The target was a TfoX N-terminal domain-containing protein from Bacteria candidate phyla.

Target sequence: MKKTSTLTLLEELCCKLSIIVKYDKFFGKGGYCRLRDKSYFIINERLSTDAKEQIFIKEMSTFDVQNLSLPSKLKELFEKKCS

Starting minibinder sequence: SPQLRRETREFMSNSSSYTRSVVKEHGISDEDFYLLARREVGEKMFDAMSAEQRAARARELIGVMKRNGMI

This is the structural model for those sequences.
């Protein structure tokens, strides 16, 4: 397998946090949501790879991930885009 | 909170009876569904929408949830 993309790293982080990632076509961009006892990211599949990444980064930067062993790439992204 | 309850009530009452019945059928609280719709669209964009636009997004969200096995 070639080097892992940023989007893949974000999806893998969601898996570690028990967040289910769904891609579909709809009006909005997407975001993080809780439904009953489960957590999801719902992402508009029509978005560019970069736009999809920004949704994950924006929402997850408010999460408490300091206790996690994150790849350096993700650590840098969360520090730069935490607003 | 009183504000969230008011916002939720308005959202649900402006949504179709189909939407309300699906939400009830699957045991989703009105507040959870409102917050889900708002965050799925984007809070800033959702807050700028008319009641009619929000109702359309609620119906679309039901479709997304069903297609993805969330309900």
């Amino acid at each position: 397998m070639k080097k892992t993309s940023t989007l893949t790293l974000l999806e893998e982080l969601c898996c570690k946090l028990s967040i289910i990632v769904k891609y579909d076509k709809f009006f909005g961009k997407g975001g993080y949501c809780r439904l009953r006892d489960k957590s999801y990211f719902i992402i508009n599949e029509r978005l560019s790879t970069d736009a999809k990444e920004q949704i994950f980064i924006k929402e997850m930067s408010t999460f408490d991930v300091q206790n996690l062993s994150l790849p350096s790439k993700l650590k840098e992204l969360f520090e730069k885009k935490c607003s | 909170s009183p504000q969230l309850r008011r916002e939720t009530r308005e959202f649900m009452s402006n949504s179709s009876s189909y939407t309300r019945s699906v939400v009830k059928e699957h045991g989703i609280s009105d507040e959870d569904f409102y917050l889900l719709a708002r965050r799925e669209v984007g809070e800033k964009m959702f807050d700028a929408m008319s009641a009619e636009q929000r109702a359309a997004r609620a119906r679309e969200l039901i479709g997304v949830m069903k297609r993805n096995g969330m309900i």

Every structure and outcome here was computed, and none was measured in an experiment.

Predicted affinity for the Ile28Glu variant went up. This binder loop residue still rested against target Leu35 and added a hydrogen bond to the backbone of target Arg36, which binder His26 now also bonded. The extra polar links may explain the gain, and the variant became the working design.

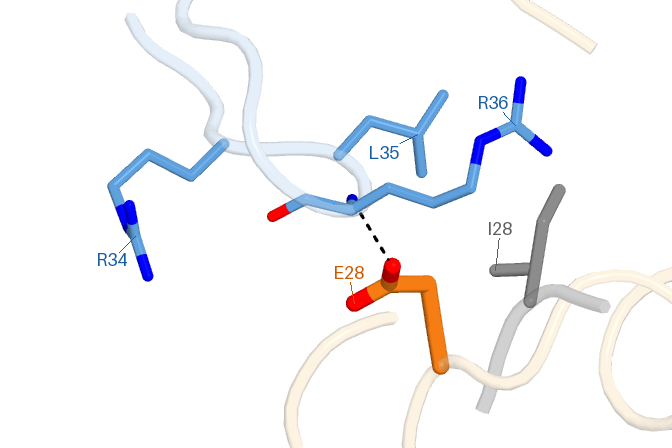
Ile28Glu, with the old side chain gray, the new one orange, and target Arg34, Leu35 and Arg36 blue. These views use one predicted model apiece and draw its polar contacts as dashes; the text goes by what most predictions agree on, which may be fewer bonds.

The bottom line on Glu40Val was poorer predicted binding. In binder helix 3, valine kept the backbone hydrogen bonds to target Lys29 and Gly30 and reached Phe26, but gave up glutamate's contacts with Gly31 and Ile42. Binder Glu28 also slipped off target Leu35, so the cost may not have been purely local.

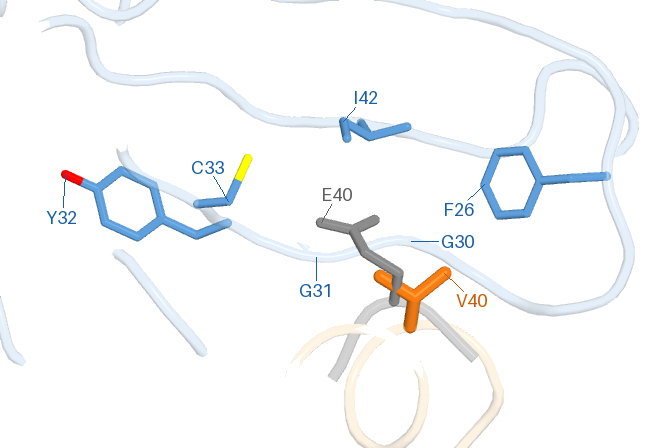
Glu40Val beside target Phe26, Gly30, Gly31 and Ile42.

What Glu40Arg/Val41Glu produced was far weaker predicted binding. Arg40 traded target Gly31 and Ile42 for Phe26 and the Phe27 backbone, while position 41 lost its backbone bond to target Lys29. Rearranging charges beside this target loop may have unsettled it, though neither mutation was tested alone.

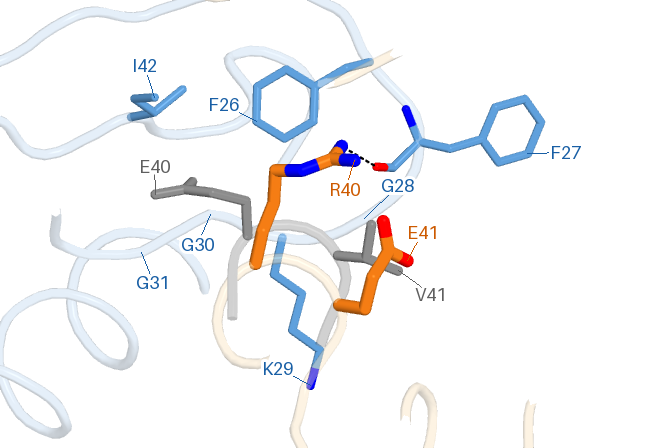
Glu40Arg/Val41Glu along the target stretch from Phe26 to Gly31.

With Met65Ile/Met70Leu engineered in, the binder was predicted to be a much looser partner. Met65, in helix 5, had only grazed the target, whereas Met70, in the following loop, had nestled against target Leu35, Tyr40 and Ile42. The variant could not be placed reliably, so any need for methionine's flexible, unbranched chain remained a guess.

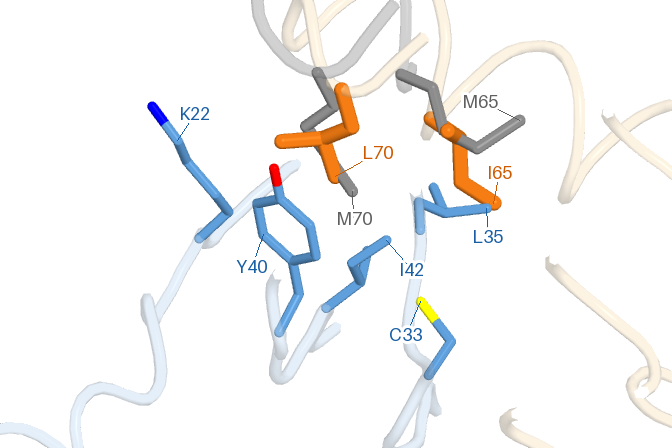
Met65Ile/Met70Leu near target Leu35, Tyr40 and Ile42.

Modelling placed Glu28Ile/Glu40Met above the working design, which it replaced. Restoring Ile28 removed that residue's hydrogen bond to target Arg36, while Met40 lay against target Phe26 and Ile42 with its backbone bonds intact. Only Met40 now differed from the start, suggesting that a nonpolar side chain suited this greasy patch.

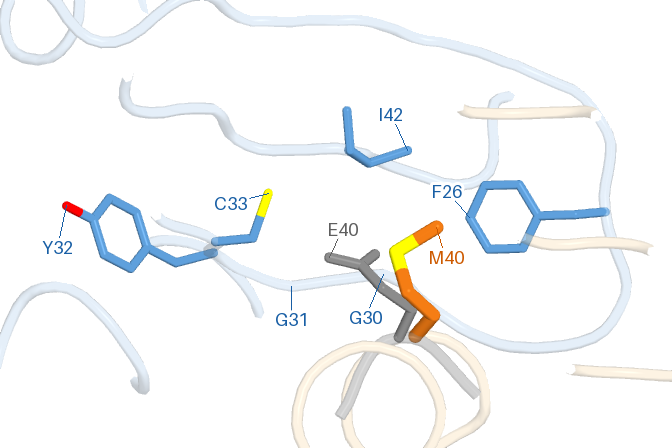
Glu40Met beside target Phe26, Gly30 and Ile42.

With Arg57Thr/Ile71Val, the modelled binder held the target less firmly. Arg57, in helix 5, had leaned on target Phe27, but the shorter threonine made no lasting contact. Terminal residue 71 was peripheral in both forms, making position 57 the likelier, though unproven, cause.

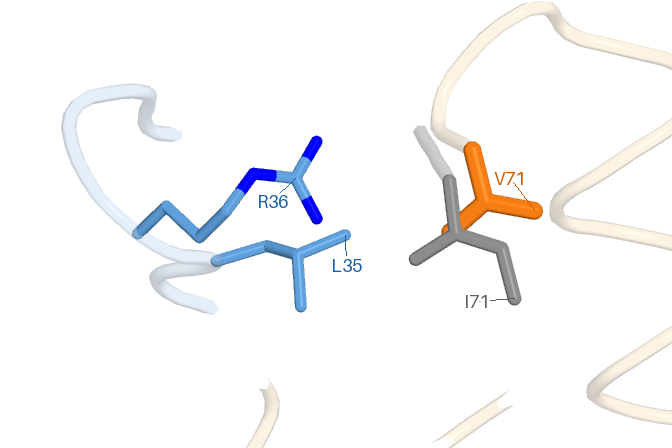
Ile71Val near target Leu35 and Arg36.

Predicted affinity for the Ile28Lys variant went down. Lysine abandoned isoleucine's contact with target Leu35 and found no stable replacement, and binder Met70 lost its backbone bond to target Arg36. A positive charge may have been unwelcome near that arginine.

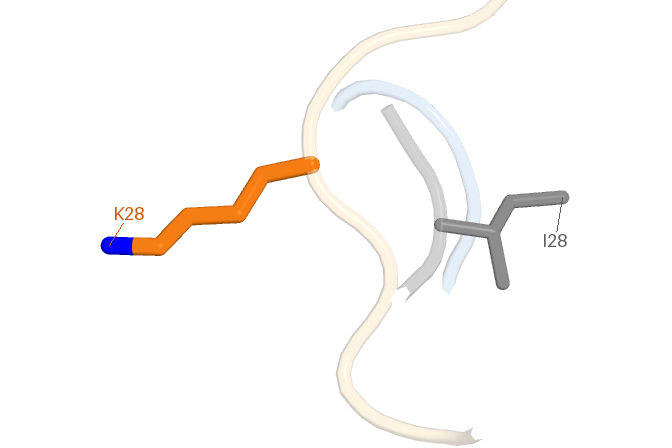
Ile28Lys, with the old binder laid onto the new pose and no target residue close enough to draw.

For Met40Val, the bottom line was improved predicted binding, and the mutation was kept. Valine touched target Phe26 and Gly30, giving up Ile42 but preserving both backbone bonds. A compact side chain may have fitted this glycine-rich loop more easily. Valine had lost to glutamate when the binder carried Glu28, so its value apparently depended on the surrounding sequence.

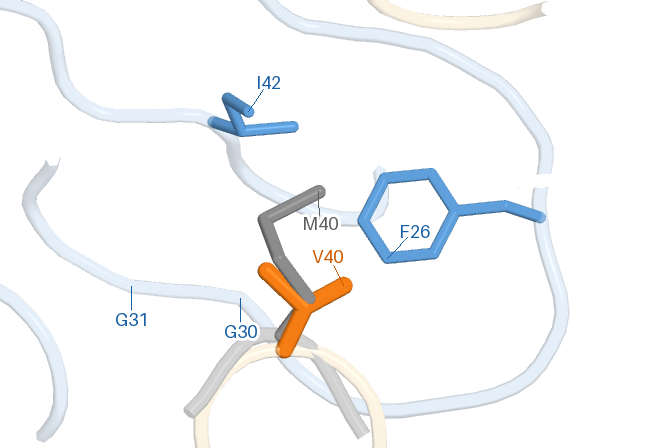
Met40Val beside target Phe26, Gly30, Gly31 and Ile42.

Glu60Tyr produced weaker computed binding. From helix 5, tyrosine retained glutamate's contact with target Phe26 and its bond to the Phe27 backbone, and added packing against Phe27. However, binder Met45 and Met49 both came away from that ring, suggesting that the newcomer displaced its neighbours.

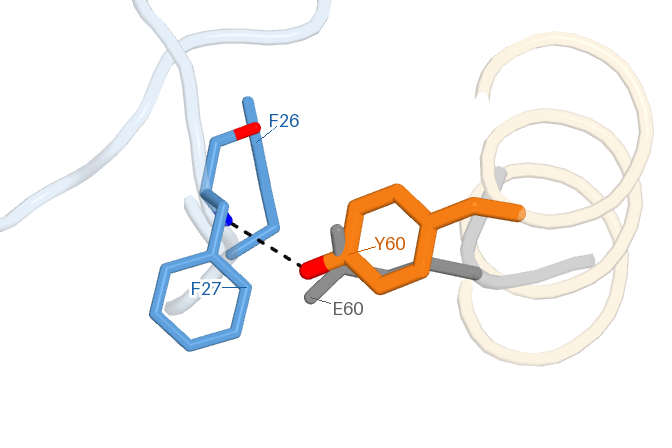
Glu60Tyr beside target Phe26 and Phe27.

Engineering in Glu60Trp made the binder a far looser partner in the prediction. Tryptophan still touched target Phe26 but lost the bond to the Phe27 backbone, and binder Val40 and Val41 each lost a backbone bond to the same loop. The bulky ring probably crowded this region, and Glu60 stayed.

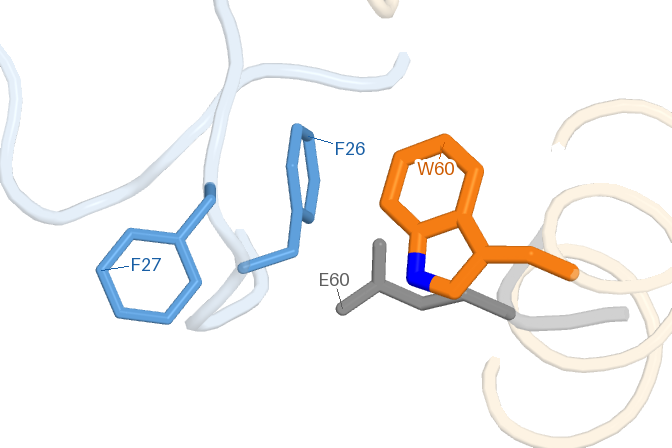
Glu60Trp beside target Phe26 and Phe27.

The calculations ranked Leu36Ala/Arg39Ser above the working design, and both helix 3 mutations were carried forward. Ala36 still met target Cys33, and Ser39 kept the bond to the target Tyr32 backbone while losing arginine's salt bridge to Glu59. Binder Val40 gained target Ile42, and binder Ile28 shifted from target Leu35 to Arg36. Smaller side chains may have let the helix settle better, but neither could be credited separately.

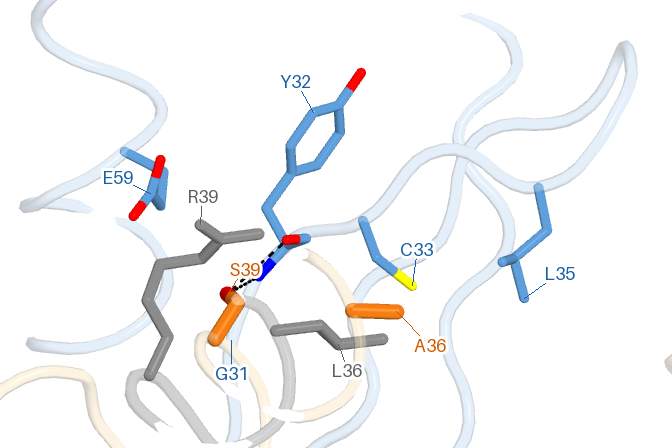
Leu36Ala/Arg39Ser near target Tyr32, Cys33 and Glu59.

With His26Lys/Met49Leu, the binder was predicted to hold the target about as firmly, so the pair was not adopted. Position 26, in helix 2, kept its backbone hydrogen bond with target Arg36, and loop residue Leu49 took over methionine's contact with target Phe27. Neither interaction seemed to require the original side chain.

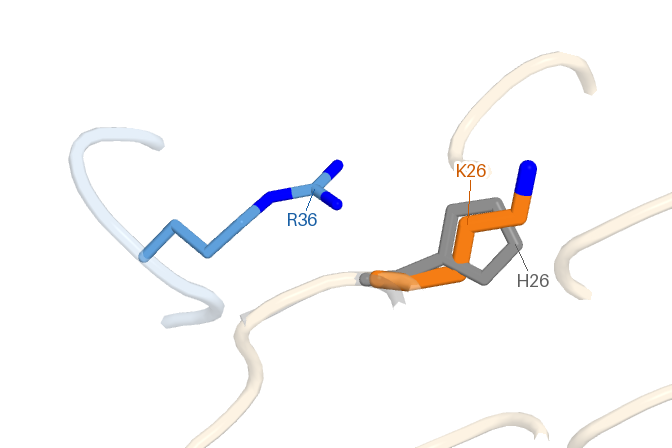
His26Lys beside target Arg36.

Predicted affinity for the Ile71Leu variant stayed about the same. Either isomer merely brushed target Arg36 from the binder's tip, leaving little to gain or lose.

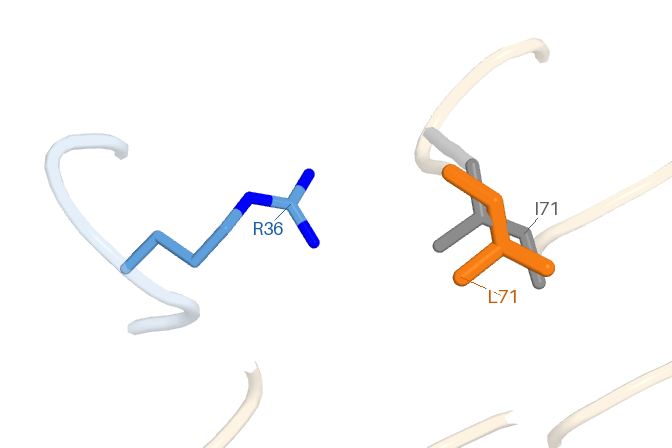
Ile71Leu beside target Arg36.

The verdict on Leu61Ile/Ile71Thr was essentially unaffected predicted binding. Position 61, in helix 5, lost a faint contact with target Ile42, and Thr71 remained at the fringe of target Arg36. Both positions appeared marginal, and neither mutation was retained.

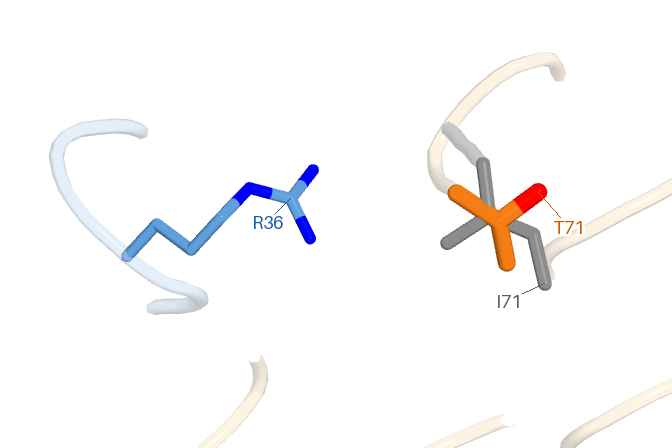
Ile71Thr beside target Arg36.

What Ser39Gln/Met45Asn produced was largely unaltered modelled binding. Gln39 lost the hydrogen bond to target Tyr32, and Asn45, in helix 4, let go of target Phe27. Binder Val41 moved against that ring, perhaps compensating. The working design stood.

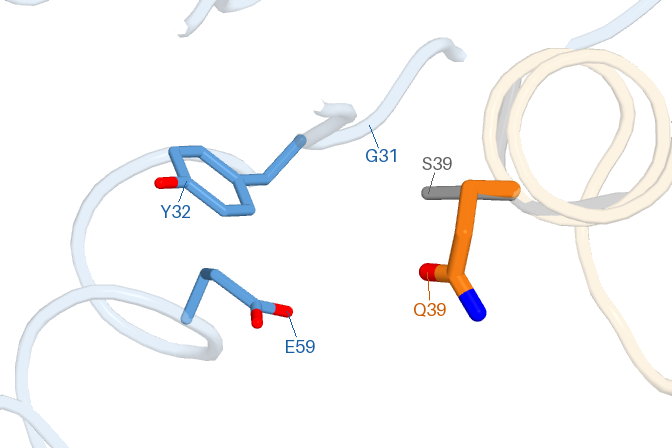
Ser39Gln near target Gly31, Tyr32 and Glu59.

Given Met45His, the binder remained a comparable partner in the prediction. Histidine lay against target Phe27 as methionine had, suggesting that a ring could serve here too, but it was not carried forward.

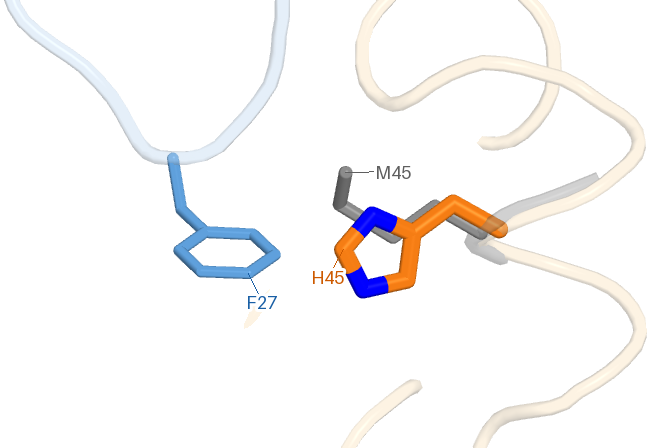
Met45His beside target Phe27.

Modelling put Val40Leu roughly level with the working design. Leucine touched target Phe26 and Ile42, as valine had, and gained a backbone bond to target Lys29 while binder Val41 lost its own. The exchange looked even, and Val40 stayed.

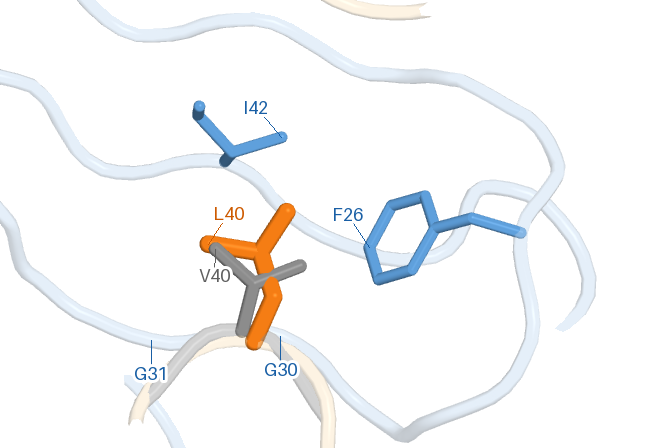
Val40Leu beside target Phe26, Gly30, Gly31 and Ile42.

The best design overall carried Leu36Ala/Arg39Ser/Glu40Val relative to the start. Its predicted binding was far better than the starting design's, and its interface was modelled with confidence.

Final sequence: SPQLRRETREFMSNSSSYTRSVVKEHGISDEDFYLAARSVVGEKMFDAMSAEQRAARARELIGVMKRNGMI

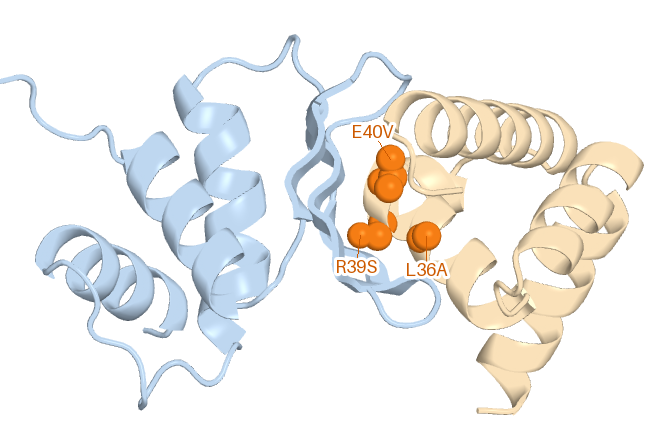
The final complex, with the target pale blue, the binder pale orange, and side chains that differ from the start as orange spheres.

The predictions favored a binder that followed the target's Phe26 to Gly30 loop and covered the nonpolar strand residues nearby. Binder positions 40 and 41 supplied backbone hydrogen bonds to that loop, and with Ile28 present, valine or leucine at 40 did best against target Phe26 and Ile42. The small pair Ala36 and Ser39 was preferred opposite target Cys33 and Tyr32. The best design also kept Arg57 and Glu60 at the target's two phenylalanines, and Met65 and Met70 over target Leu35, Tyr40 and Ile42. Binder Arg67 and Asn68 made polar links to target Lys22, Asp24 and Lys25, but were never varied.

Binder positions 26, 45, 49, 61 and 71 tolerated some substitution without predicted gain. The predictions argued against lysine at 28, large aromatic rings at 60 and the pair Arg57Thr/Ile71Val, and most strongly against Glu60Trp, Glu40Arg/Val41Glu and Met65Ile/Met70Leu.